User: The target is a TauD/TfdA-like domain-containing protein from unclassified Betaproteobacteria, and the sequence may be only one domain of it. The binder is a 64-residue minibinder.
Target: MLTPKQLVEQQGYAFLPSFFPDLDPTAAASVLGAPEHVEGLRLVHELLPTSMDVTTPNTYSGNFGLDAFPLHTDLAHWARPPRYLMLRCSRGDANTQTQIVDGRLVIEILGTTVLARCLARPRRPLKGALQLLPIWQASIEPNQQFIRWDSVYLKPANESAVAIFRRVDECLSCIQPVAKVLLNKGDTLLLDNWRVLHGRSQVQNSESPRKIHRLYLRCIT
Starting binder: MSDEEDLEVITEEEEKAILRDLVKEAREWGFPEEQIARIVLRGKETIVRVFRENAAALLAEARS

Backbone model:
Amino acid sequence: MLTPKQLVEQQGYAFLPSFFPDLDPTAAASVLGAPEHVEGLRLVHELLPTSMDVTTPNTYSGNFGLDAFPLHTDLAHWARPPRYLMLRCSRGDANTQTQIVDGRLVIEILGTTVLARCLARPRRPLKGALQLLPIWQASIEPNQQFIRWDSVYLKPANESAVAIFRRVDECLSCIQPVAKVLLNKGDTLLLDNWRVLHGRSQVQNSESPRKIHRLYLRCIT
Amino acid sequence: MSDEEDLEVITEEEEKAILRDLVKEAREWGFPEEQIARIVLRGKETIVRVFRENAAALLAEARS
Repeated sequence: MLTPKQLVEQQGYAFLPSFFPDLDPTAAASVLGAPEHVEGLRLVHELLPTSMDVTTPNTYSGNFGLDAFPLHTDLAHWARPPRYLMLRCSRGDANTQTQIVDGRLVIEILGTTVLARCLARPRRPLKGALQLLPIWQASIEPNQQFIRWDSVYLKPANESAVAIFRRVDECLSCIQPVAKVLLNKGDTLLLDNWRVLHGRSQVQNSESPRKIHRLYLRCIT
Repeated sequence: MSDEEDLEVITEEEEKAILRDLVKEAREWGFPEEQIARIVLRGKETIVRVFRENAAALLAEARS
């Protein structure tokens, strides 16, 4: 039986049905690793189908309302995005999927040579900075490959990047995502945010009960 | 691709264009010149790092 950490290392994510369903979100995250308080964000973020937190970078990377949420990495417009994220179900919706694509498939299809030329910029300055943001890095830390992507909050920073952004979009449209339904209380997804892209299918009913908590982690155990 | 090694790196002309656009955008957002200088320096550092990592990745791929 693979541990959550081993699953994340193997495939980029771990789906944990009914994972300690009575623990609050911070306690559940503490079983999985070390929760990270990202400056300027709440530690625990509540995701509702029709409500958005007006104070956070989730507006930049997130889905507004009921519409489908394109494949992305969280906080892709930050210089150093959080390494892991946990999505944890408080109340589920059987008709709404969390969609996951292993970013290593994008790397395999387009190649490291192509992606290495692709620099992005955030569409708006972040915290008084306007940084160049590579889409791919072989070593954001020693021996640690990294991909970032967000078609809403990133724009191409060089001429080569314009064409590469289109190629990434086309690539993602051809990959069949892994679909997981966060249905029961405690259903938990642990994602490597430097590896996998995630999204959400359309919410069909504005009265959807869906209530998901999100936390970031700096490491997993 | 002719000159495949050159096509795999950010050229000096491309770097200049990137940094020029970065200065222009920073000015449009109203950053003080002191802060623009730091933005440009960080941008140059990022370009150098990307080039170094690209070279390392190409060498690793060629060996596999």
What does the binding site look like?

Expert: It mixes greasy and positively charged surface. Leu119, Leu130, Leu132, Pro125, Pro134 and Trp136 offer hydrophobic patches, while Arg117, Arg121, Arg124 and Lys155 bring positive charge. The binder meets it mainly with its second and third helices and the loops before each. Structures and binding effects alike are computed, by modelling each interface and scoring it; nothing here is measured.

User: Start with F51N, on the binder's third helix. What does trading that phenylalanine for asparagine do?

Expert: Predicted affinity is higher, so F51N joins the baseline. Neither side chain has a steady target contact. Elsewhere, the binder's Asp21 gains a backbone hydrogen bond to the target's Arg121, while Glu14 loses its hydrogen bond to Asn158. That is one contact for another, which doesn't really explain the gain.

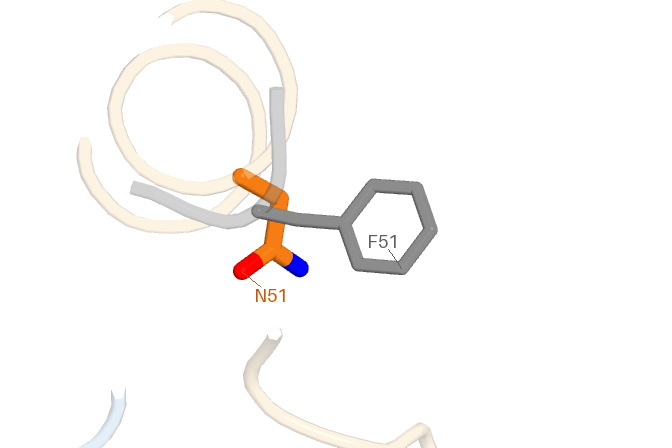
Close-up of F51N, old side chain in gray and new one in orange; target residues would be blue, but none is close enough to be drawn. Only one of the repeated predictions is pictured each time, with dashes for its possible hydrogen bonds; the text follows the consensus of the predictions, so the two can differ.

User: Next, a pair: L7Q on the first helix and W29F on the second. Does the site notice?

Expert: Hardly: predicted affinity is about the same, and the baseline stays put. Leu7 has no steady contact, and Gln7 only grazes the target's Arg117. Trp29 lies against Arg124 and Pro125; Phe29 keeps Pro125 and swaps Arg124 for Leu130. Val9 loses a backbone hydrogen bond to Arg117. Phenylalanine is smaller but still aromatic, which may be why it serves here.

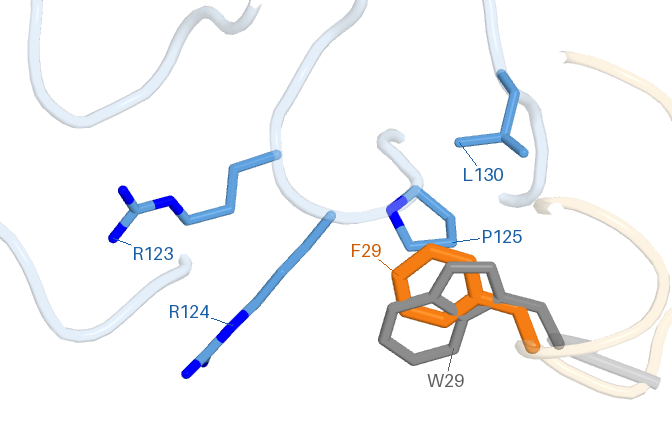
Close-up of W29F beside the target's Arg123, Arg124, Pro125 and Leu130.

User: What about E25D on the second helix together with E53S on the third?

Expert: Predicted affinity again comes out level, so neither swap is kept. Glu25 forms salt bridges with the target's Arg121 and Lys155, and Asp25 holds both, probably because it carries the same negative charge. Glu53 hydrogen-bonds to Gln137; Ser53 instead rests on Gln137 and bonds to the backbone of Ala138. Ile10 and Ile39 gain contacts with Arg117 and Leu130, while Asp21 loses its backbone bond to Arg121.

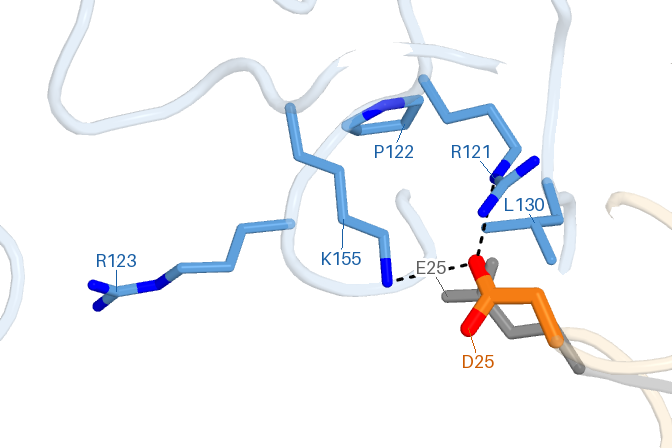
Close-up of E25D beside the target's Arg121, Pro122, Arg123, Leu130 and Lys155.

User: Now L7G on the first helix, with I39A on the third. Both make a side chain smaller.

Expert: Predicted affinity is lower, and the baseline is unchanged. Gly7 only brushes Arg117, where Leu7 has nothing steady. Ala39 actually sits more firmly on the target's Leu130 than Ile39 does, and Ala26 reaches Leu130 too. The losses are elsewhere: backbone hydrogen bonds from Val9 to Arg117 and from Asp21 to Arg121, plus Glu25's contact with Leu130. Those may matter, but the round can't say which swap is responsible.

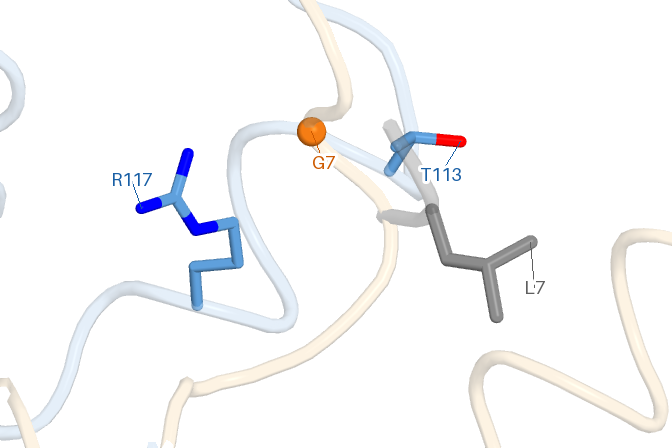
L7G near the target's Thr113 and Arg117, with the old binder laid onto the new pose.

User: I47E is a single swap on the third helix. Can a glutamate sit there?

Expert: The predictions say no: predicted affinity is far lower. In the baseline, Ile47 rests against the target's Leu132. With Glu47, the model no longer settles on a reliable placement, so there are no new contacts to read. The likely reason is that a charged side chain is a poor partner for a greasy leucine. Ile47 stays.

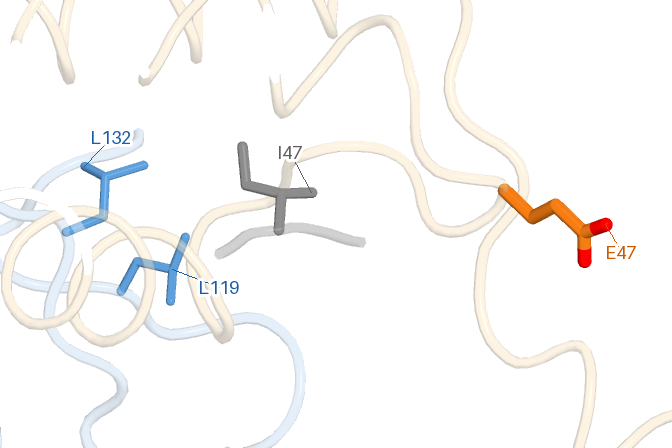
I47E near the target's Leu119 and Leu132, with the variant laid onto the earlier design's pose.

User: Then E14Q on the second helix and F31N in the loop that follows it?

Expert: This pair has lower predicted affinity and is dropped. Glu14's hydrogen bond to the target's Ser160 disappears, and Gln14 finds nothing steady. Phe31 covers Pro125, Gly128 and Leu130, whereas Asn31 merely skims Gly128. Ile39 picks up Leu130, but Asp21 loses its backbone bond to Arg121. A small polar side chain probably can't replace the greasy cover of phenylalanine, though E14Q may share the blame.

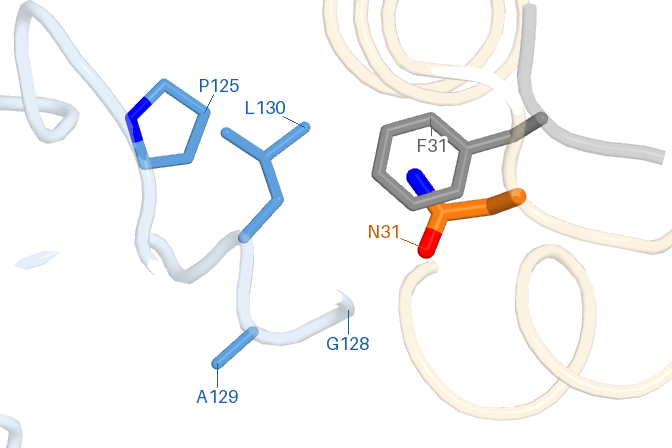
Close-up of F31N beside the target's Pro125, Gly128, Ala129 and Leu130.

User: E25D comes back, this time with E8D in the loop after the first helix. Is the result any different?

Expert: No, predicted affinity is about equal to the baseline's, which stands. Asp25 again keeps the salt bridges to Arg121 and Lys155, though it gives up Glu25's contact with Leu130. Glu8 lightly touches the target's Thr113, and Asp8 has no steady contact. Phe31 gains Ala129 as Asp21 loses its backbone bond to Arg121. Keeping the negative charge at position 25 seems to be what counts.

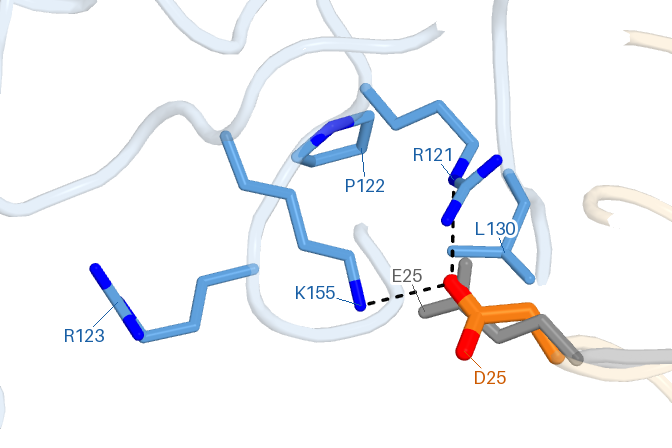
Close-up of E25D, here paired with E8D, beside the target's Arg121, Pro122, Arg123, Leu130 and Lys155.

User: Consider L22H on the second helix, paired with A55G on the third.

Expert: Here predicted affinity is higher, and both swaps enter the baseline. Leu22 only leans on the target's Leu130. His22 touches Arg121, Leu130, Gln131 and Leu132, and hydrogen-bonds to Arg121 and to the backbone of Leu130. Histidine can both bond and lie against its neighbours, which may suit this mixed spot. Position 55 has no steady contact before or after. Val9 also gains Ala116 and Arg117, and Ile10 gains Arg117; Asp21's backbone bond to Arg121 and Phe31's contact with Leu130 go. As the swaps came together, neither can claim the gain alone.

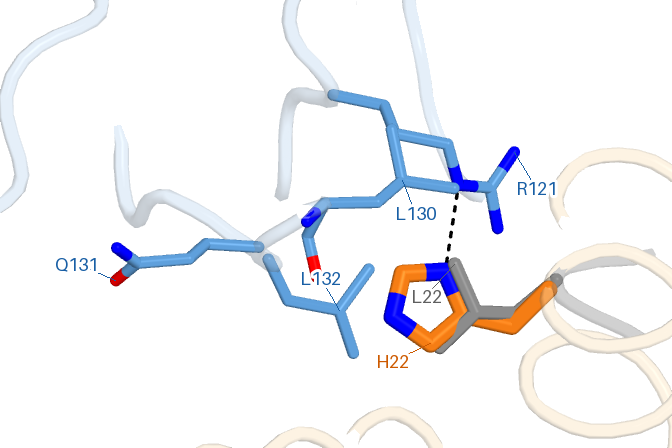
Close-up of L22H beside the target's Arg121, Leu130, Gln131 and Leu132.

User: And D6L on the first helix with V23A on the second?

Expert: Predicted affinity rises again, so the baseline now carries D6L and V23A as well. None of the four side chains, old or new, has a steady target contact. Ile18 gains Leu119 but loses a backbone hydrogen bond to Arg121, and Glu25 now also lies against Arg121. These small shifts don't clearly account for the gain.

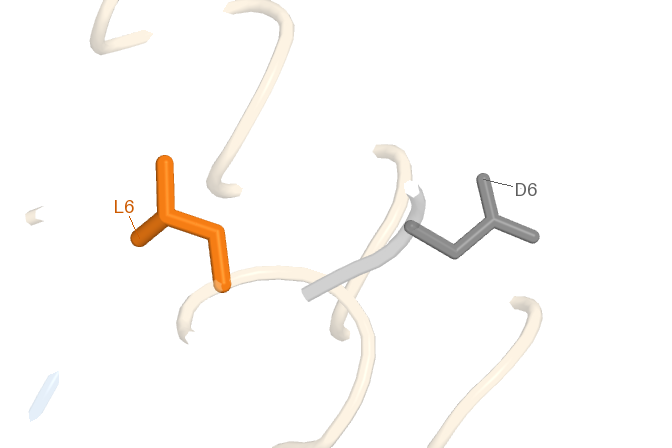
Close-up of D6L, with the old binder laid onto the new pose; no target residue is close enough to be drawn.

User: What if position 25 flips its charge? The pair is E25R on the second helix and V50N on the third.

Expert: Predicted affinity is far lower, and the model gives no dependable placement for either new residue. Glu25 has its salt bridges with Arg121 and Lys155 and also touches Leu130; Val50 rests on the target's Pro134. A positive arginine facing two positive residues should be repelled, which probably hurts, but V50N also gives up a greasy side chain. The round can't divide the damage.

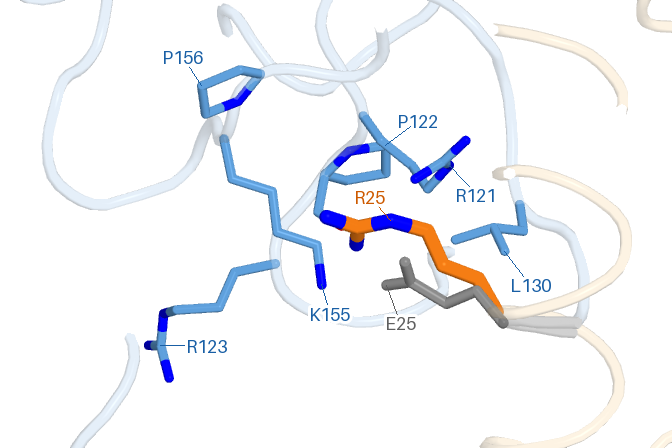
E25R near the target's Arg121, Pro122, Arg123, Leu130, Lys155 and Pro156, with the variant laid onto the earlier design's pose.

User: Now two third-helix positions, N54L and L58R. One turns greasy, the other charged.

Expert: The pair lowers predicted affinity, so the baseline keeps Asn54 and Leu58. Asn54's side chain hydrogen-bonds to the backbone of the target's Ala116, Trp136 and Ala138. Leu54 still touches Ala116 and Trp136 but, having no polar group, can't make those bonds. Leu58 covers Thr112, Thr113 and Ala116, while Arg58 just grazes Thr113. Glu61 also loses its hydrogen bond to Thr112. Either swap could be at fault.

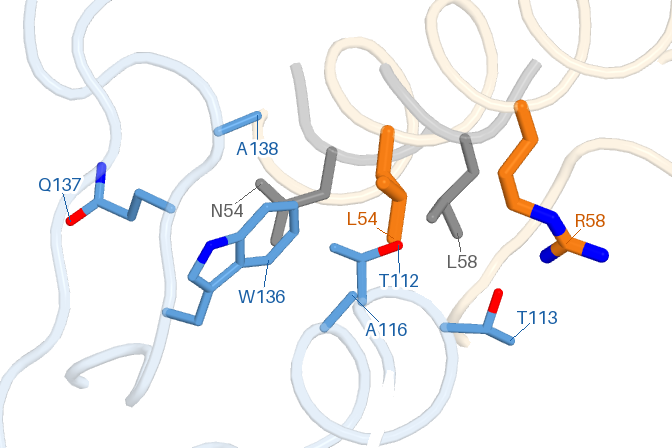
Close-up of N54L and L58R beside the target's Thr112, Thr113, Ala116, Trp136, Gln137 and Ala138.

User: Would something bigger suit position 54? N54W comes with I10Q, in the loop before the second helix.

Expert: Predicted affinity falls a long way. Trp54 lies on Thr113, Ala116 and Arg117 but makes none of Asn54's three hydrogen bonds. Ile10 rests against the target's Leu119, and polar Gln10 has no steady contact. Glu53 gains Ala138, yet Val9 loses Ala116 and Arg117, and Leu58 loses Thr112. Losing both the bonds and the greasy contact probably hurts, in proportions that stay unknown.

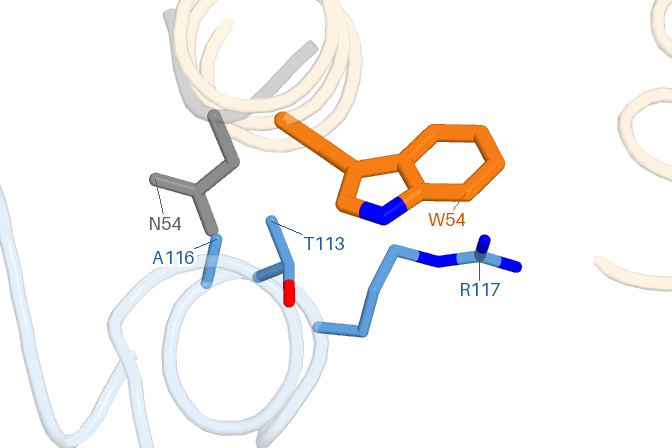
N54W near the target's Thr113, Ala116 and Arg117, with the old binder laid onto the new pose.

User: N54H tests position 54 by itself, with a side chain that can still hydrogen-bond.

Expert: Even so, predicted affinity is lower, and Asn54 remains. His54 keeps the contacts with Ala116 and Trp136 but none of the three bonds to the target's backbone. Ile47 gains Leu119, while Leu58 loses Thr112 and Glu61 its hydrogen bond there. With no partner swap to blame, the lost bonds are the likeliest reason.

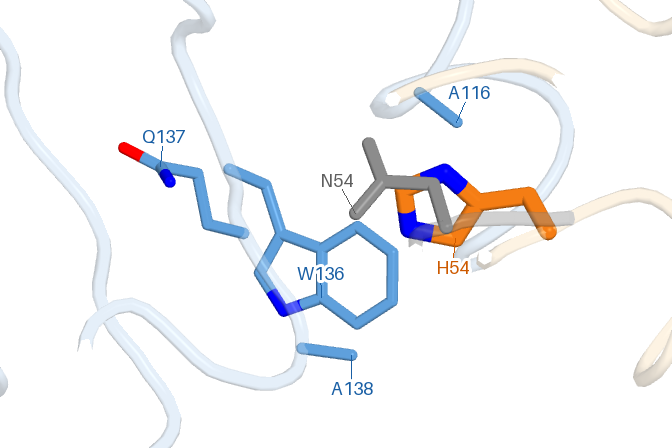
Close-up of N54H beside the target's Ala116, Trp136, Gln137 and Ala138.

User: Back to the loop before the second helix: I10D, along with M1Q at the start of the chain.

Expert: That costs a great deal: predicted affinity is far lower. Ile10's contact with Leu119 is gone, and Asp10 only skims Arg117. Met1's light touch on Thr113 vanishes with Gln1. Val9 loses Ala116 and Arg117, and Glu25 its salt bridge with Arg121; new contacts from Glu14 to Asn158 and Ala57 to Ala138 don't make up for it. A charged side chain is probably a poor substitute where isoleucine met leucine.

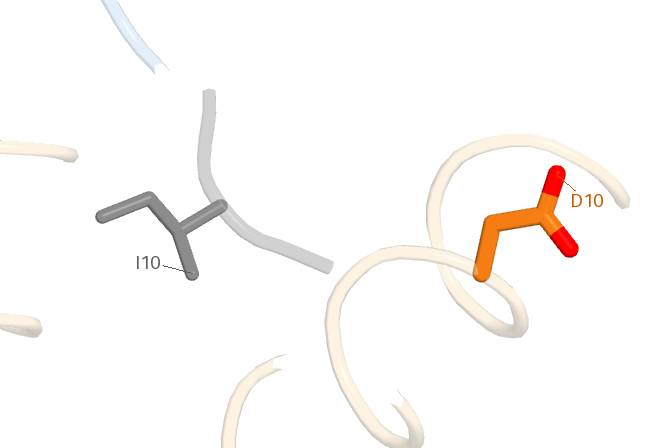
Close-up of I10D, with the old binder laid onto the new pose; no target residue is close enough to be drawn.

User: I10V is a gentler change at that position. It is joined by T46Q on the third helix.

Expert: Gentler, yet predicted affinity is still lower. Val10 stays greasy but only brushes Leu119, perhaps because it is smaller, and Ile18 loses Leu119 too. Gln46 keeps Thr46's contacts with the target's Leu132 and Pro134. The contacts point towards I10V, but they don't clear T46Q.

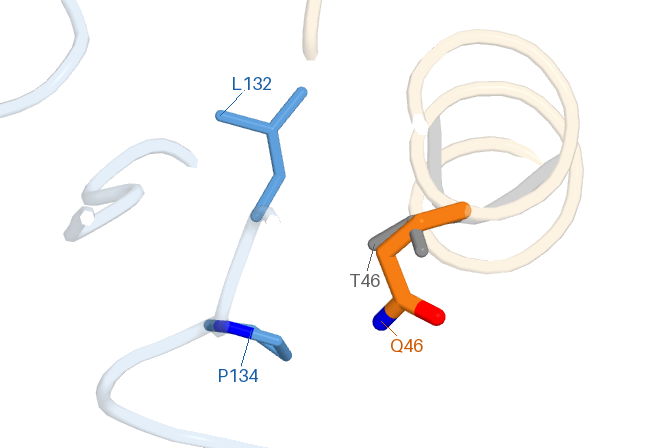
Close-up of T46Q beside the target's Leu132 and Pro134.

User: How about trimming two isoleucines at once, with I10A in the loop and I18A on the second helix?

Expert: Predicted affinity drops sharply, and the baseline keeps both isoleucines. Ala10 has no steady contact. Ile18 spans Leu119, Leu132 and Asn158; Ala18 holds only Asn158. Ile47 moves onto Leu119 and Glu14 bonds to Ser160, but Glu25 loses its salt bridge with Arg121, and Thr46 loses Leu132 and Pro134. Alanine is probably too small to cover these leucines.

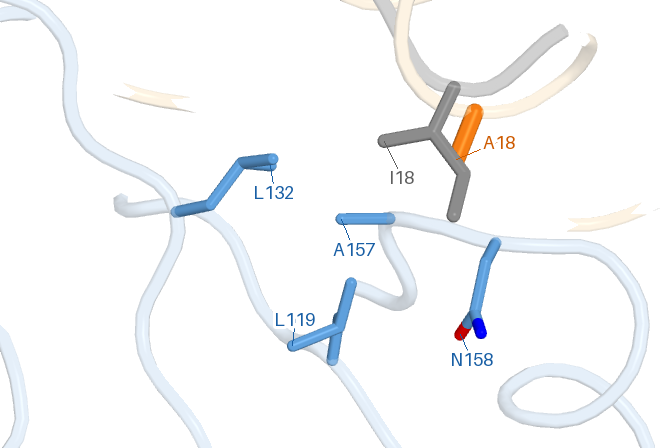
Close-up of I18A beside the target's Leu119, Leu132, Ala157 and Asn158.

User: Position 22 again: H22R on the second helix, with T46I on the third.

Expert: Predicted affinity is lower, so His22 and Thr46 stay. Arg22 keeps the hydrogen bond to the backbone of Leu130 and the contact with that residue, but loses Arg121, Gln131 and Leu132. Its positive charge probably sits badly near Arg121. Ile46 holds Leu132 but not Pro134. Ile18 loses Leu119, and Asn54 its bond to the backbone of Ala116; Phe31 trades Ala129 for Leu130, and Glu14 gains Ser160. T46I may contribute as well.

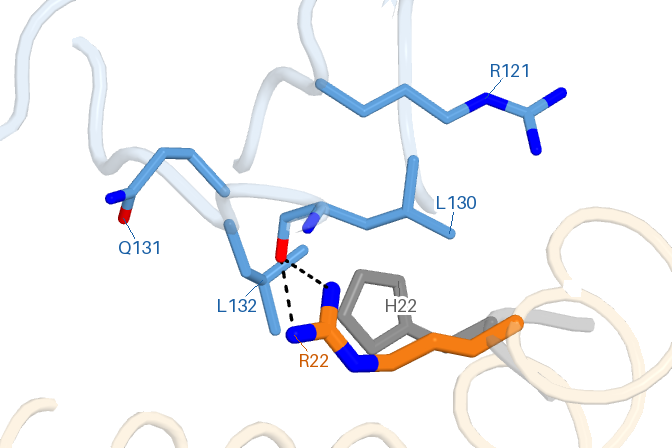
Close-up of H22R beside the target's Arg121, Leu130, Gln131 and Leu132.

User: And V9K, in the loop before the second helix, with L19I on that helix?

Expert: Predicted affinity is far lower. Val9 touches the target's Ala116 and Arg117; Lys9 has no steady contact, plausibly because its positive charge is repelled by Arg117. Position 19 lightly touches Leu132 either way. Ile10 loses Leu119, His22 its hydrogen bond to Arg121, and Thr46 Pro134. V9K looks the more likely culprit, though the pair was never split.

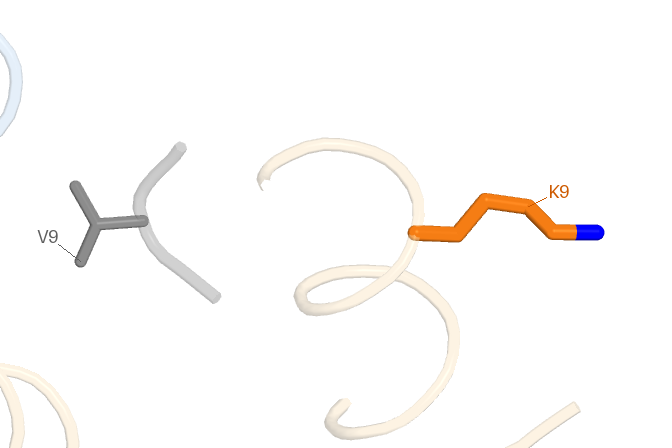
Close-up of V9K, with the old binder laid onto the new pose; no target residue is close enough to be drawn.

User: Which design comes out on top?

Expert: The baseline carrying F51N, L22H, A55G, D6L and V23A, whose predicted affinity is far higher than the starting design's.
Best design: MSDEELLEVITEEEEKAILRDHAKEAREWGFPEEQIARIVLRGKETIVRVNRENGAALLAEARS

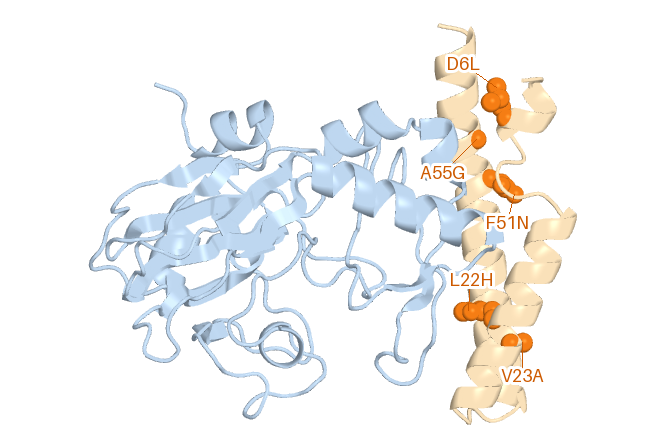
The whole final complex, target in pale blue and binder in pale orange, with the side chains that differ from the start as orange spheres.

User: So what does this target want from a binder?

Expert: The predictions favor greasy side chains over its leucines. Isoleucine at 10 is the clearest case: glutamine, aspartate, valine and alanine all came with lower predicted affinity, though always beside another swap. Ile47 faces Leu132, and glutamate alone there is very costly. Ile18 probably belongs with them, and Val9 and Leu58 seem to want to stay uncharged.

Position 25 needs a negative charge for Arg121 and Lys155; aspartate does about as well as glutamate. Position 54 favors asparagine, which bonds to the target's backbone where leucine, tryptophan and histidine don't. Histidine looks good at 22, between Arg121 and Leu130, though it arrived with A55G. Near Pro125, an aromatic suits position 29, and probably 31.

What to avoid is positive charge facing Arg117, Arg121 or Lys155, and polar or shrunken side chains over Leu119 and Leu132. One caution remains: F51N, D6L and V23A came with gains without touching the target, so contacts alone don't tell the whole story, and whether any of these designs really binds is unknown.